The target is ElaA protein from Actinomycetes, possibly a single domain of it, and the binder is a minibinder of 75 residues.

Target sequence: MPLTIETRTADTITAAELYPLLRLRVDVFVVEQTCPYPDLDGRDLLPDTLQVWAHEDGEVLGCIRVLGAGTPEPAIGRVATAGPARGRGVAAALIERGIELCGPDATIHLHAQAHLEGWYGRFGFERAGADYDEDGIPHVPMTRVPRTARG

Starting binder sequence: SLYEKIKKAIEKGDDSYAKLLKAYVKEVAKKYGLKESYVKQLESLIEMIKISKKEHKLVLVELLFEVVELLIKKN

Structure prediction before any mutation:
Amino acid sequence: MPLTIETRTADTITAAELYPLLRLRVDVFVVEQTCPYPDLDGRDLLPDTLQVWAHEDGEVLGCIRVLGAGTPEPAIGRVATAGPARGRGVAAALIERGIELCGPDATIHLHAQAHLEGWYGRFGFERAGADYDEDGIPHVPMTRVPRTARG
Amino acid sequence: SLYEKIKKAIEKGDDSYAKLLKAYVKEVAKKYGLKESYVKQLESLIEMIKISKKEHKLVLVELLFEVVELLIKKN
């Protein structure tokens, strides 16, 4: 079955589209992972925020959030995959689309769980600082530098 | 029901629904002894509802009630 990837701004996303994305994030980050900070941080509906998700026949399989799309230093985050959809390359497809949406000249920021540093490296992300611990879960700040900035 | 009161307030553009949601979260947090991090998640959702477009508010209220039940169960 082919994945369909959707992209919406705050202006274009419908309530029916928004609910299952946020529910997936709550299930993954708040319930499963017990995230110590609020997942719903007030930034999901800002004008330069993109909601990006993958689905099959309307069933949400995974999502990401792009903050500051169209700016020089956007961020990709809230990378979540539904339990039954894991191991199918859904997150990889979403990261590739998020990078594309940020544009070729952007320096893209994200914060990865430390055990995923190598995985994000496959997309051109590099460590940008020391590991830090969030309530027992080590994280690493990462950036992806555009090819044009490398000269 | 609380949901119906909130739905009617949102439909009329009456901001009193936010006070009802805050009181509900405080009541549930006390009754079930919810972890501080869970209360913060619920409070953040209420703030998101307040700043959201009218057409998104009801679905976010529905999400809040479902999240409350999930957090009670996980607590």

Every structure and every binding outcome described here is a computer prediction; none has been measured in the laboratory.

Is predicted binding to the target diminished in the K53E variant, compared with the starting design, which serves as the first running best?

Yes, it is predicted to be diminished, so the running best keeps Lys53. This residue sits in the loop between helices 3 and 4 of the binder, where it makes slight contact with the target's Ala10 and Asp11. With Glu53 the model no longer settles on a trustworthy placement of the binder. A likely reason is charge: lysine is positive and suits a neighbor like the target's Asp11, while glutamate is negative and would be repelled by it.

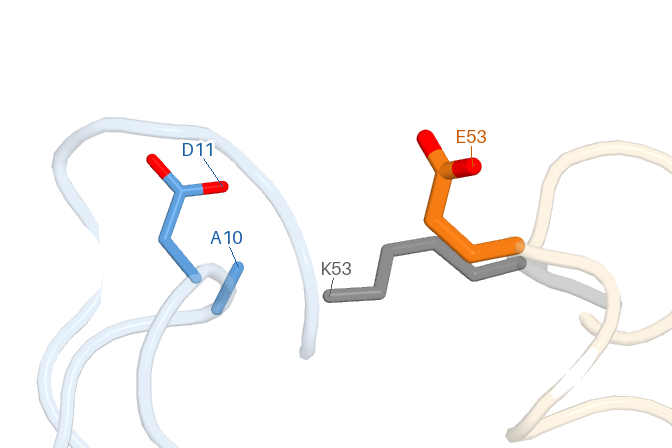
Close-up of K53E, with the old side chain in gray, the new one in orange and the target's Ala10 and Asp11 in blue. Each close-up shows one of several predicted models, with close polar atoms joined by dashes; some don't hold up in repeat predictions, and the text doesn't count them.

Would E55T, V59Y and E66S together leave the binder binding the target any differently from the running best, as far as the model can tell?

Yes, more weakly, by prediction, and none of the three is kept. All sit on helix 4. In the running best, Glu55 lightly touches the target's Ala15, Val59 packs against the target's Ala15 and Tyr19, and Glu66 hydrogen-bonds to the target's Tyr19 and forms a salt bridge with its Arg23. The variant has no reliable predicted pose, so its new contacts can't be read. Tyrosine's bulk at position 59 may be hard to fit, but the three changes came together and the blame can't be divided.

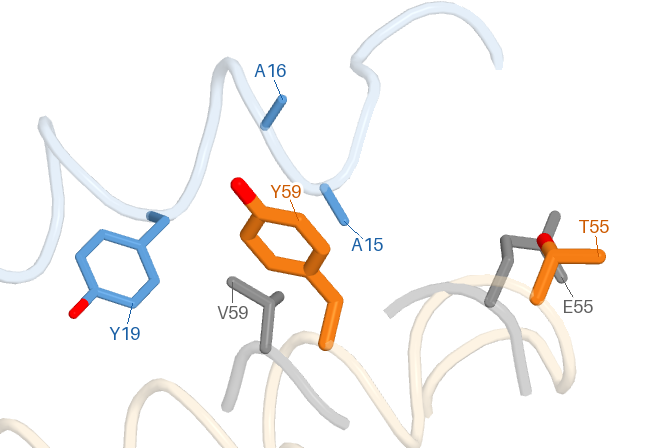
Close-up of V59Y and E55T, with the target's Ala15, Ala16 and Tyr19.

Answer with up, down or flat: how does the variant carrying Y38K, K40N, S52F and L63I affect predicted binding?

Down, and by a large predicted margin; the running best is unchanged. Tyr38 and Lys40 are on helix 3, Ser52 is in the loop after it, and Leu63 is on helix 4. Only Leu63 has substantial contacts beforehand, with the target's Tyr19, Leu22 and Arg23; Lys40 and Ser52 lightly touch the target's Pro38 and Leu45, and Tyr38 has no steady contact. Afterward the docking is too uncertain to interpret. Leucine and isoleucine are alike in size and oiliness, so L63I isn't an obvious culprit, and the contacts don't show which change matters.

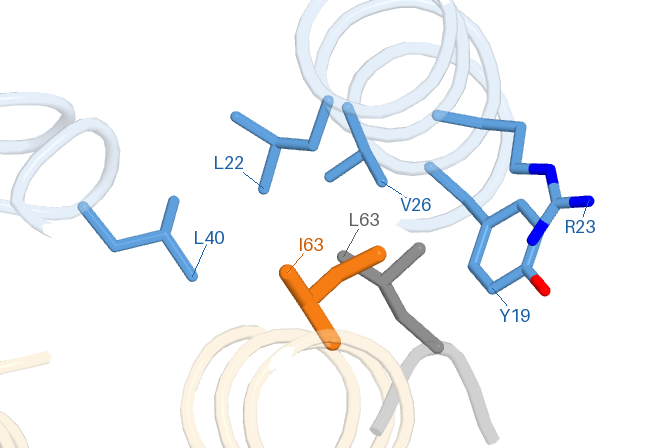
Close-up of L63I, with the target's Tyr19, Leu22, Arg23, Val26 and Leu40.

If you have time, could you check for me whether S37D, Q41H, V59L and L60F together give the target a stronger predicted partner than the running best?

No, a much weaker one, according to the prediction, and all four changes are dropped. Gln41, on helix 3, has the most to lose: it packs against the target's Val30 and Pro38 and hydrogen-bonds to the backbone of its Tyr37 and Asp39. Ser37, on the same helix, grazes the target's Pro36. On helix 4, Val59 packs against the target's Ala15 and Tyr19, while Leu60 brushes its Leu18 and Leu22. No dependable pose remains for the variant. Histidine may not replace glutamine's amide at position 41, but nothing here separates that change from the other three.

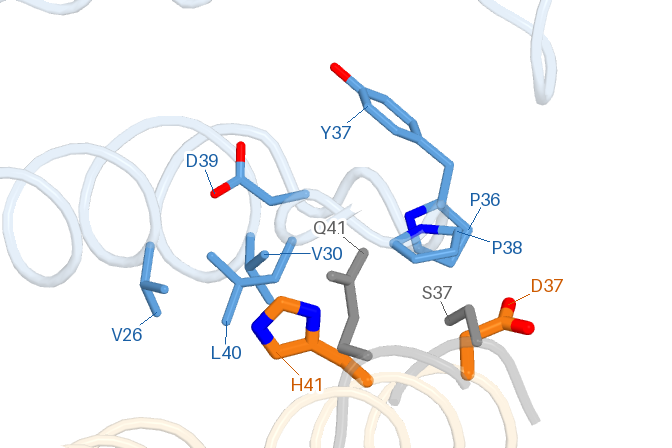
Close-up of Q41H and S37D, with the target's Val26, Val30, Pro36, Tyr37, Pro38, Asp39 and Leu40.

Does L45D improve predicted binding to the target?

No, it makes predicted binding far worse, and Leu45 stays. This helix 3 residue packs against the target's Leu40, one oily side chain against another. With Asp45 the model finds no placement it can stand behind. The probable reason is polarity: aspartate is small and charged, and it would rather face water than the target's leucine.

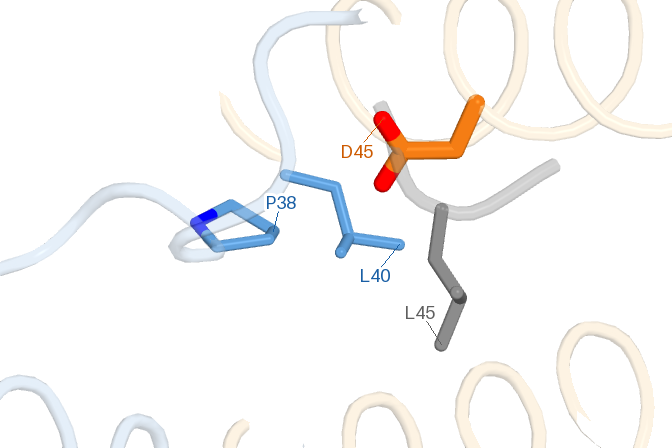
Close-up of L45D, with the target's Pro38 and Leu40.

Is predicted binding to the target diminished in the Y24F variant?

No, it is predicted to be essentially undiminished, though not improved either, so the running best keeps Tyr24. This residue is on helix 2 and has no steady contact with the target, before or after the change. Phenylalanine is tyrosine without its hydroxyl group, and losing that group away from the interface would be expected to matter little.

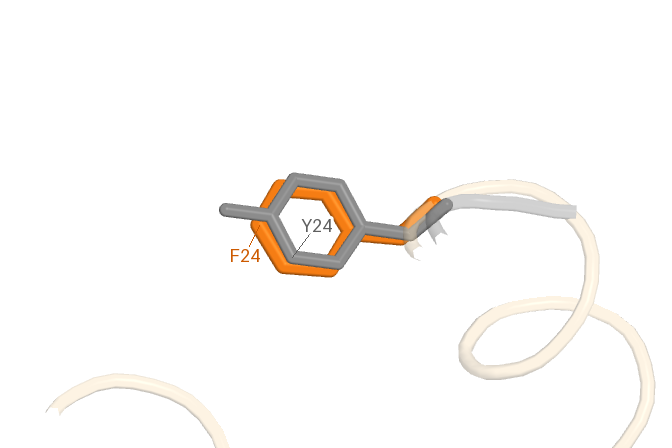
Close-up of Y24F, where no target residue is close enough to be drawn.

Would K53D leave the binder binding the target any differently from the running best, by prediction?

Yes, more weakly, the model predicts, and Lys53 is retained. This time the pose can still be read. Asp53 loses the loop lysine's light contact with the target's Ala10 and Asp11. Elsewhere on the binder, Ser44 gains a hydrogen bond to the backbone of the target's Leu40, Glu55 packs on its Ala15 and His56 on its Leu45, while Met48 lets go of its Leu22. Those gains don't rescue the predicted result. As with glutamate here, a negative charge near the target's Asp11 is the likely problem.

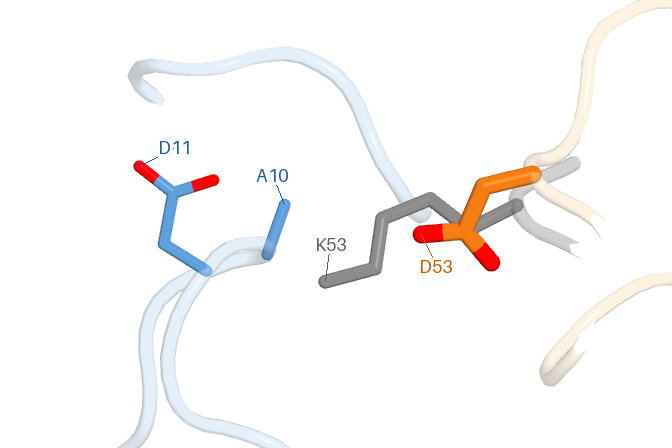
Close-up of K53D, with the target's Ala10 and Asp11.

Answer with up, down or flat: how does the L63E variant affect predicted binding?

Down, by a large predicted margin, so Leu63 remains in the running best. From helix 4, Leu63 packs against the target's Tyr19, Leu22 and Arg23. Once glutamate takes its place, the predicted docking can't be trusted. Glutamate could in principle attract the target's arginine, yet that evidently doesn't compensate in the model; the likely cost is putting a charge where an oily side chain had been packed.

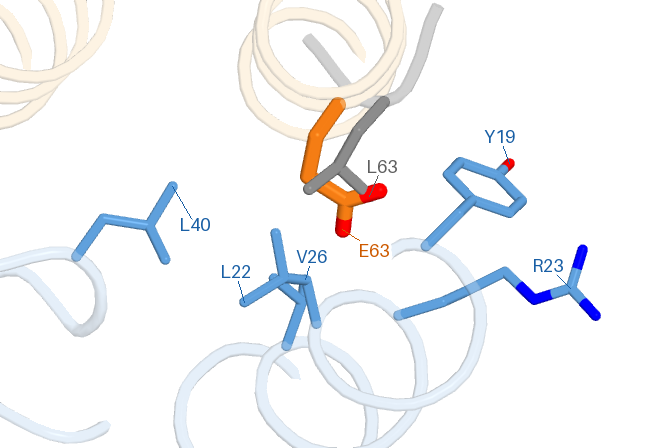
Close-up of L63E, with the target's Tyr19, Leu22, Arg23, Val26 and Leu40.

If you have time, could you check for me whether L63D gives the target a stronger predicted partner than the running best?

No, a far weaker one, by prediction, and the change is not adopted. The same helix 4 leucine is lost, along with its packing on the target's Tyr19, Leu22 and Arg23, and again the model is unsure where the binder sits. Aspartate is charged like glutamate and shorter still, so it is likely an even poorer substitute for leucine's oily bulk.

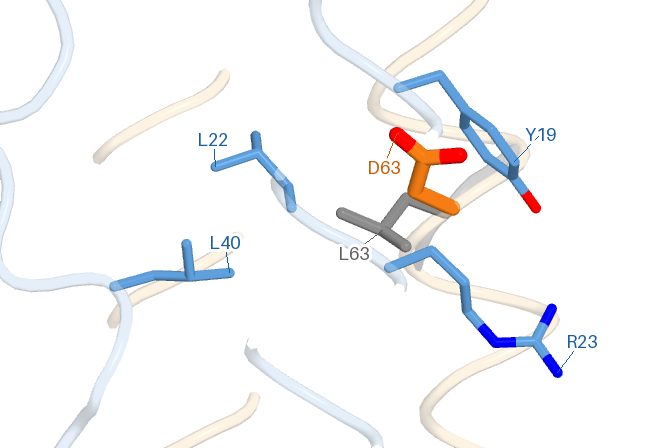
Close-up of L63D, the variant laid onto the earlier design's pose, with the target's Tyr19, Leu22, Arg23 and Leu40.

Does L70K improve predicted binding to the target?

Yes, by a large predicted margin, and L70K is carried forward into a new running best. Leu70, on helix 4, packs against the target's Val31. Lys70 keeps that packing and adds a salt bridge with the target's Asp27; the one loss is Met48's packing on the target's Asp44. The likely reason is that lysine's long carbon chain can still lie against valine while its positive charge meets the aspartate.

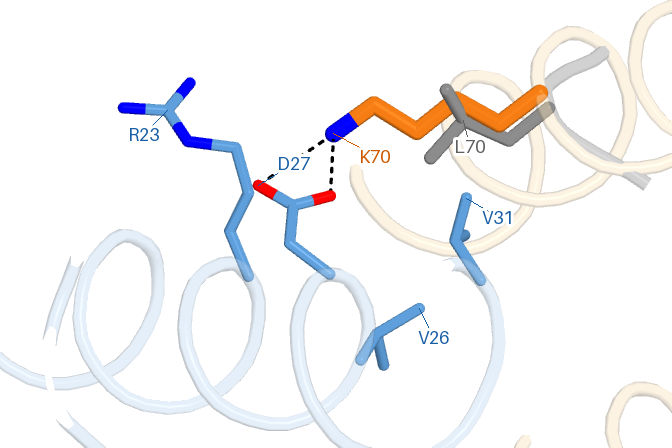
Close-up of L70K, with the target's Arg23, Val26, Asp27 and Val31.

Is predicted binding to the target diminished in the V67T variant?

No, it is predicted to be enhanced, and V67T joins L70K in the running best. Position 67 is on helix 4, and both the old valine and the new threonine pack against the target's Val26. The two side chains are close in size, which fits the contact surviving. Leu71 also picks up packing on the target's Val30. Beyond that, the contacts don't clearly explain the gain.

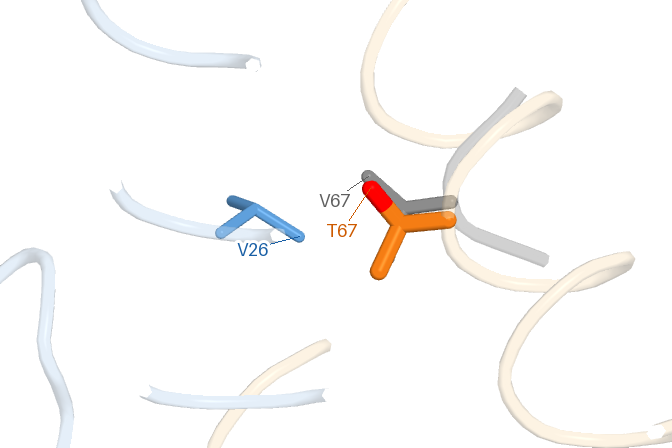
Close-up of V67T, with the target's Val26.

Would L45M, M48F and L71V together leave the binder binding the target any differently from the running best, in the model's view?

Yes, more strongly, by prediction, and all three are carried forward. On helix 3, Met45 keeps Leu45's packing on the target's Leu40. Met48 had packed on the target's Leu22, Leu40 and Leu45; Phe48 gives up Leu22 but reaches Gly42 and Asp44 while holding Leu40 and Leu45. On helix 4, Val71 only grazes the target's Val30 and Val31, where Leu71 had packed on Val30, and Glu66 loses its packing on the target's Arg23. Phenylalanine's broad aromatic ring may help, but this variant doesn't isolate it.

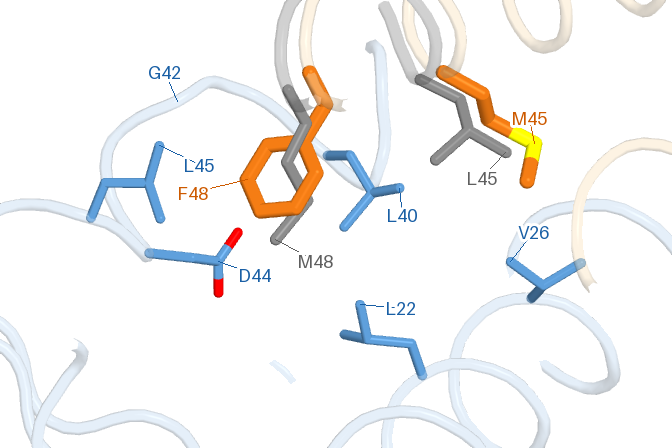
Close-up of M48F and L45M, with the target's Leu22, Val26, Leu40, Gly42, Asp44 and Leu45.

Answer with up, down or flat: how does the E62M variant affect predicted binding?

Flat, by prediction, so Glu62 stays. This helix 4 residue makes only slight contact with the target's Tyr19, and methionine does just the same. Swapping a charged side chain for an oily one probably matters little where so little touches the target.

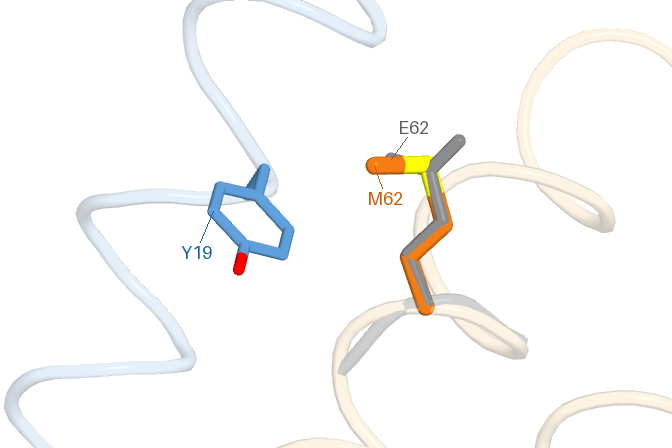
Close-up of E62M, with the target's Tyr19.

If you have time, could you check for me whether Q41N gives the target a stronger predicted partner than the running best?

No, an equivalent one, as predicted, and the running best keeps Gln41. In this context the helix 3 glutamine packs on the target's Val30 and Pro38 and hydrogen-bonds to the backbone of its Cys35, Tyr37 and Asp39. Asn41 keeps the packing on Val30 and the bonds to Cys35 and Asp39, but loses Pro38 and the bond to Tyr37. Asparagine carries the same amide group on a shorter chain, which may be why most of the role survives.

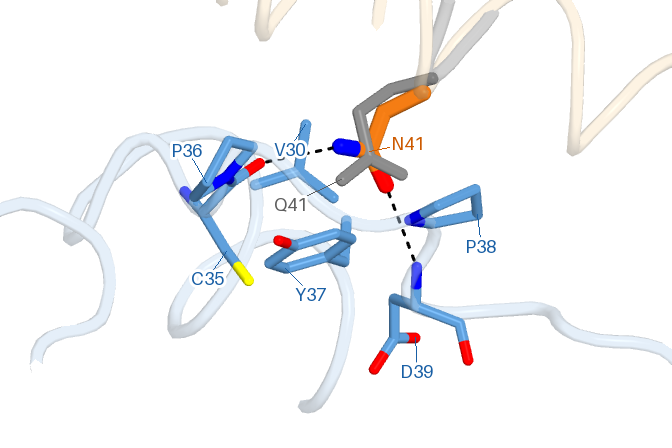
Close-up of Q41N, with the target's Val30, Cys35, Pro36, Tyr37, Pro38 and Asp39.

Does the set Y24F, S37N, Q41N and E66N improve predicted binding to the target?

Yes, it does by prediction, and all four changes enter the running best. On helix 3, Ser37 had no steady contact, whereas Asn37 hydrogen-bonds to the backbone of the target's Thr34 and packs on its Thr34, Cys35 and Pro36. Asn41 keeps all three backbone hydrogen bonds, to the target's Cys35, Tyr37 and Asp39, and still packs on its Val30, though not Pro38. Nearby, Tyr38 now packs on the target's Val30 and hydrogen-bonds to the backbone of its Val31.

On helix 4, Asn66 trades a hydrogen bond to the target's Tyr19 for light touches on Tyr19 and Arg23, and Lys70 adds packing on Asp27. Phe24, on helix 2, still has no steady contact. Y24F and Q41N were each neutral alone in earlier backgrounds, so the polar contacts of Asn37 are a plausible source of the gain, but S37N was never tested by itself.

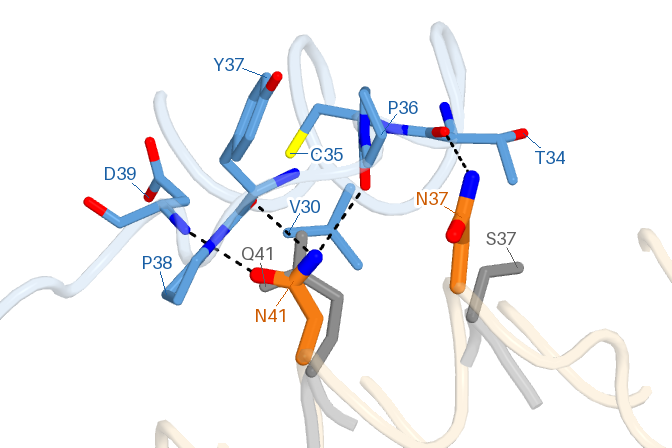
Close-up of Q41N and S37N, with the target's Val30, Thr34, Cys35, Pro36, Tyr37, Pro38 and Asp39.

Is predicted binding to the target diminished in the L60R variant?

Yes, severely diminished, by prediction, and Leu60 is kept. This helix 4 residue packs against the target's Leu18. With Arg60 the model gives no placement worth relying on. Arginine is long and charged, and it is likely a poor companion for the target's oily leucine.

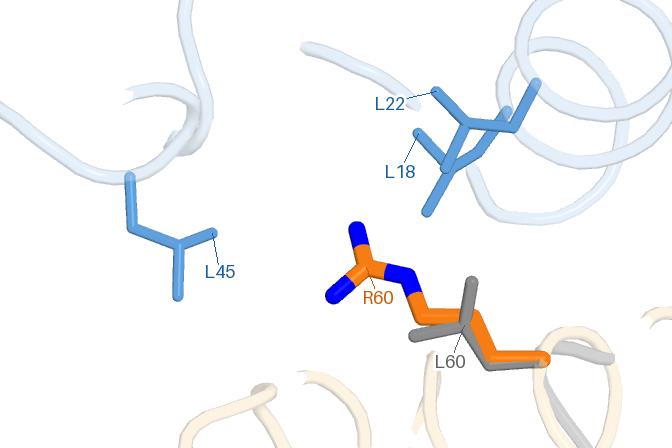
Close-up of L60R, the variant laid onto the earlier design's pose, with the target's Leu18, Leu22 and Leu45.

Would F48I leave the binder binding the target any differently from the running best, by prediction?

Yes, far more weakly, the model predicts, so Phe48 stays. On helix 3, Phe48 packs on the target's Leu40, Gly42, Asp44 and Leu45; Ile48 keeps only Leu40. The neighbors rearrange too. Asn37 and Ser44 gain hydrogen bonds to the backbone of the target's Cys35 and Leu40, and Asn41 packs on its Pro38. In exchange, Asn37 loses its packing on Cys35, and Tyr38 and Asn41 lose hydrogen bonds to the backbone of Val31 and Cys35. Isoleucine is oily but smaller and has no ring, so it probably can't cover the same surface.

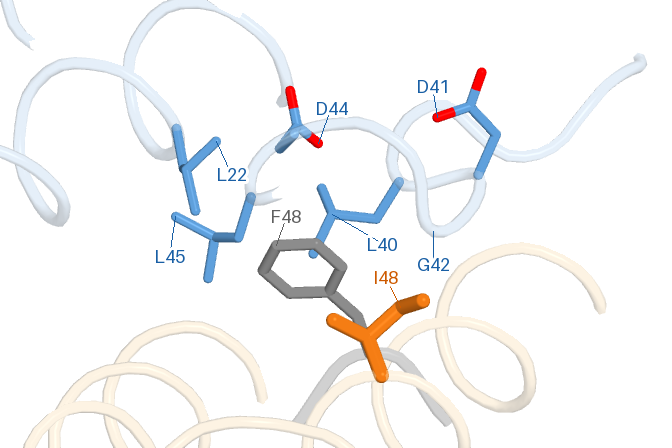
Close-up of F48I, with the target's Leu22, Leu40, Asp41, Gly42, Asp44 and Leu45.

Answer with up, down or flat: how does the E62L variant affect predicted binding?

Flat, by prediction, and Glu62 remains. Leucine, like the glutamate it replaces, only lightly touches the target's Tyr19 from helix 4. As with methionine at this position, a change of polarity probably counts for little where contact is so slight.

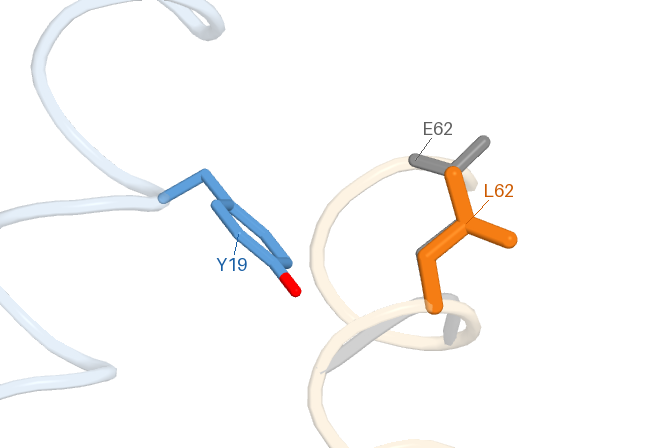
Close-up of E62L, with the target's Tyr19.

The overall best is therefore the running best that carries Y24F, S37N, Q41N, L45M, M48F, E66N, V67T, L70K and L71V, and it is predicted to bind far more strongly than the starting design.

Final binder sequence: SLYEKIKKAIEKGDDSYAKLLKAFVKEVAKKYGLKENYVKNLESMIEFIKISKKEHKLVLVELLFNTVEKVIKKN

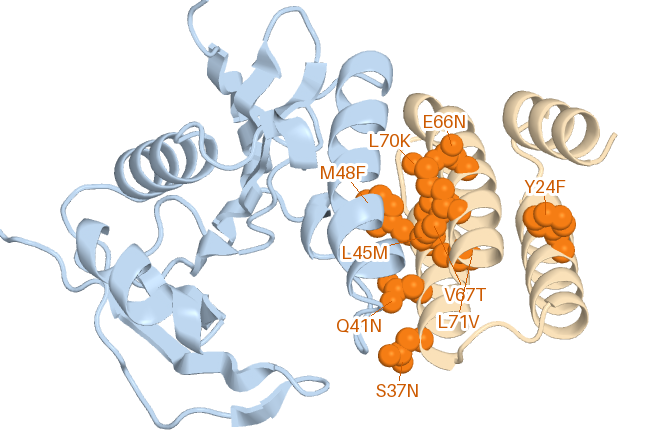
The whole final complex, with the target in pale blue, the binder in pale orange and the side chains that differ from the start as orange spheres.

What, then, does this target want from a binder?

The predictions favor two helices that put oily side chains at the center of the contact and well-chosen polar ones around it. On helix 4, position 63 calls for leucine, packed among the target's Tyr19, Leu22, Arg23 and Val26; either acid there is predicted to be very costly. Position 60 also wants an oily residue beside the target's Leu18, and not arginine. On helix 3, position 45 suits leucine or methionine against the target's Leu40, but not aspartate. Position 48 favors the broad ring of phenylalanine, since isoleucine is predicted to be far weaker.

Charge matters at two places. Lysine at position 70 pairs with the target's Asp27 while packing on its Val31, the clearest gain from a single change. Lysine at position 53, near the target's Asp11, should not become an acid. At position 41, an amide, either glutamine or asparagine, serves the target's exposed backbone around Cys35 to Asp39. Asparagine at 37 appears to help there too, though it was only tried in company.

Threonine at 67 is modestly supported, without a clear reason. Positions 24 and 62 tolerate the changes tried. Position 59 is best left as valine for now, and position 66 is unsettled, because their replacements were only ever tested in groups.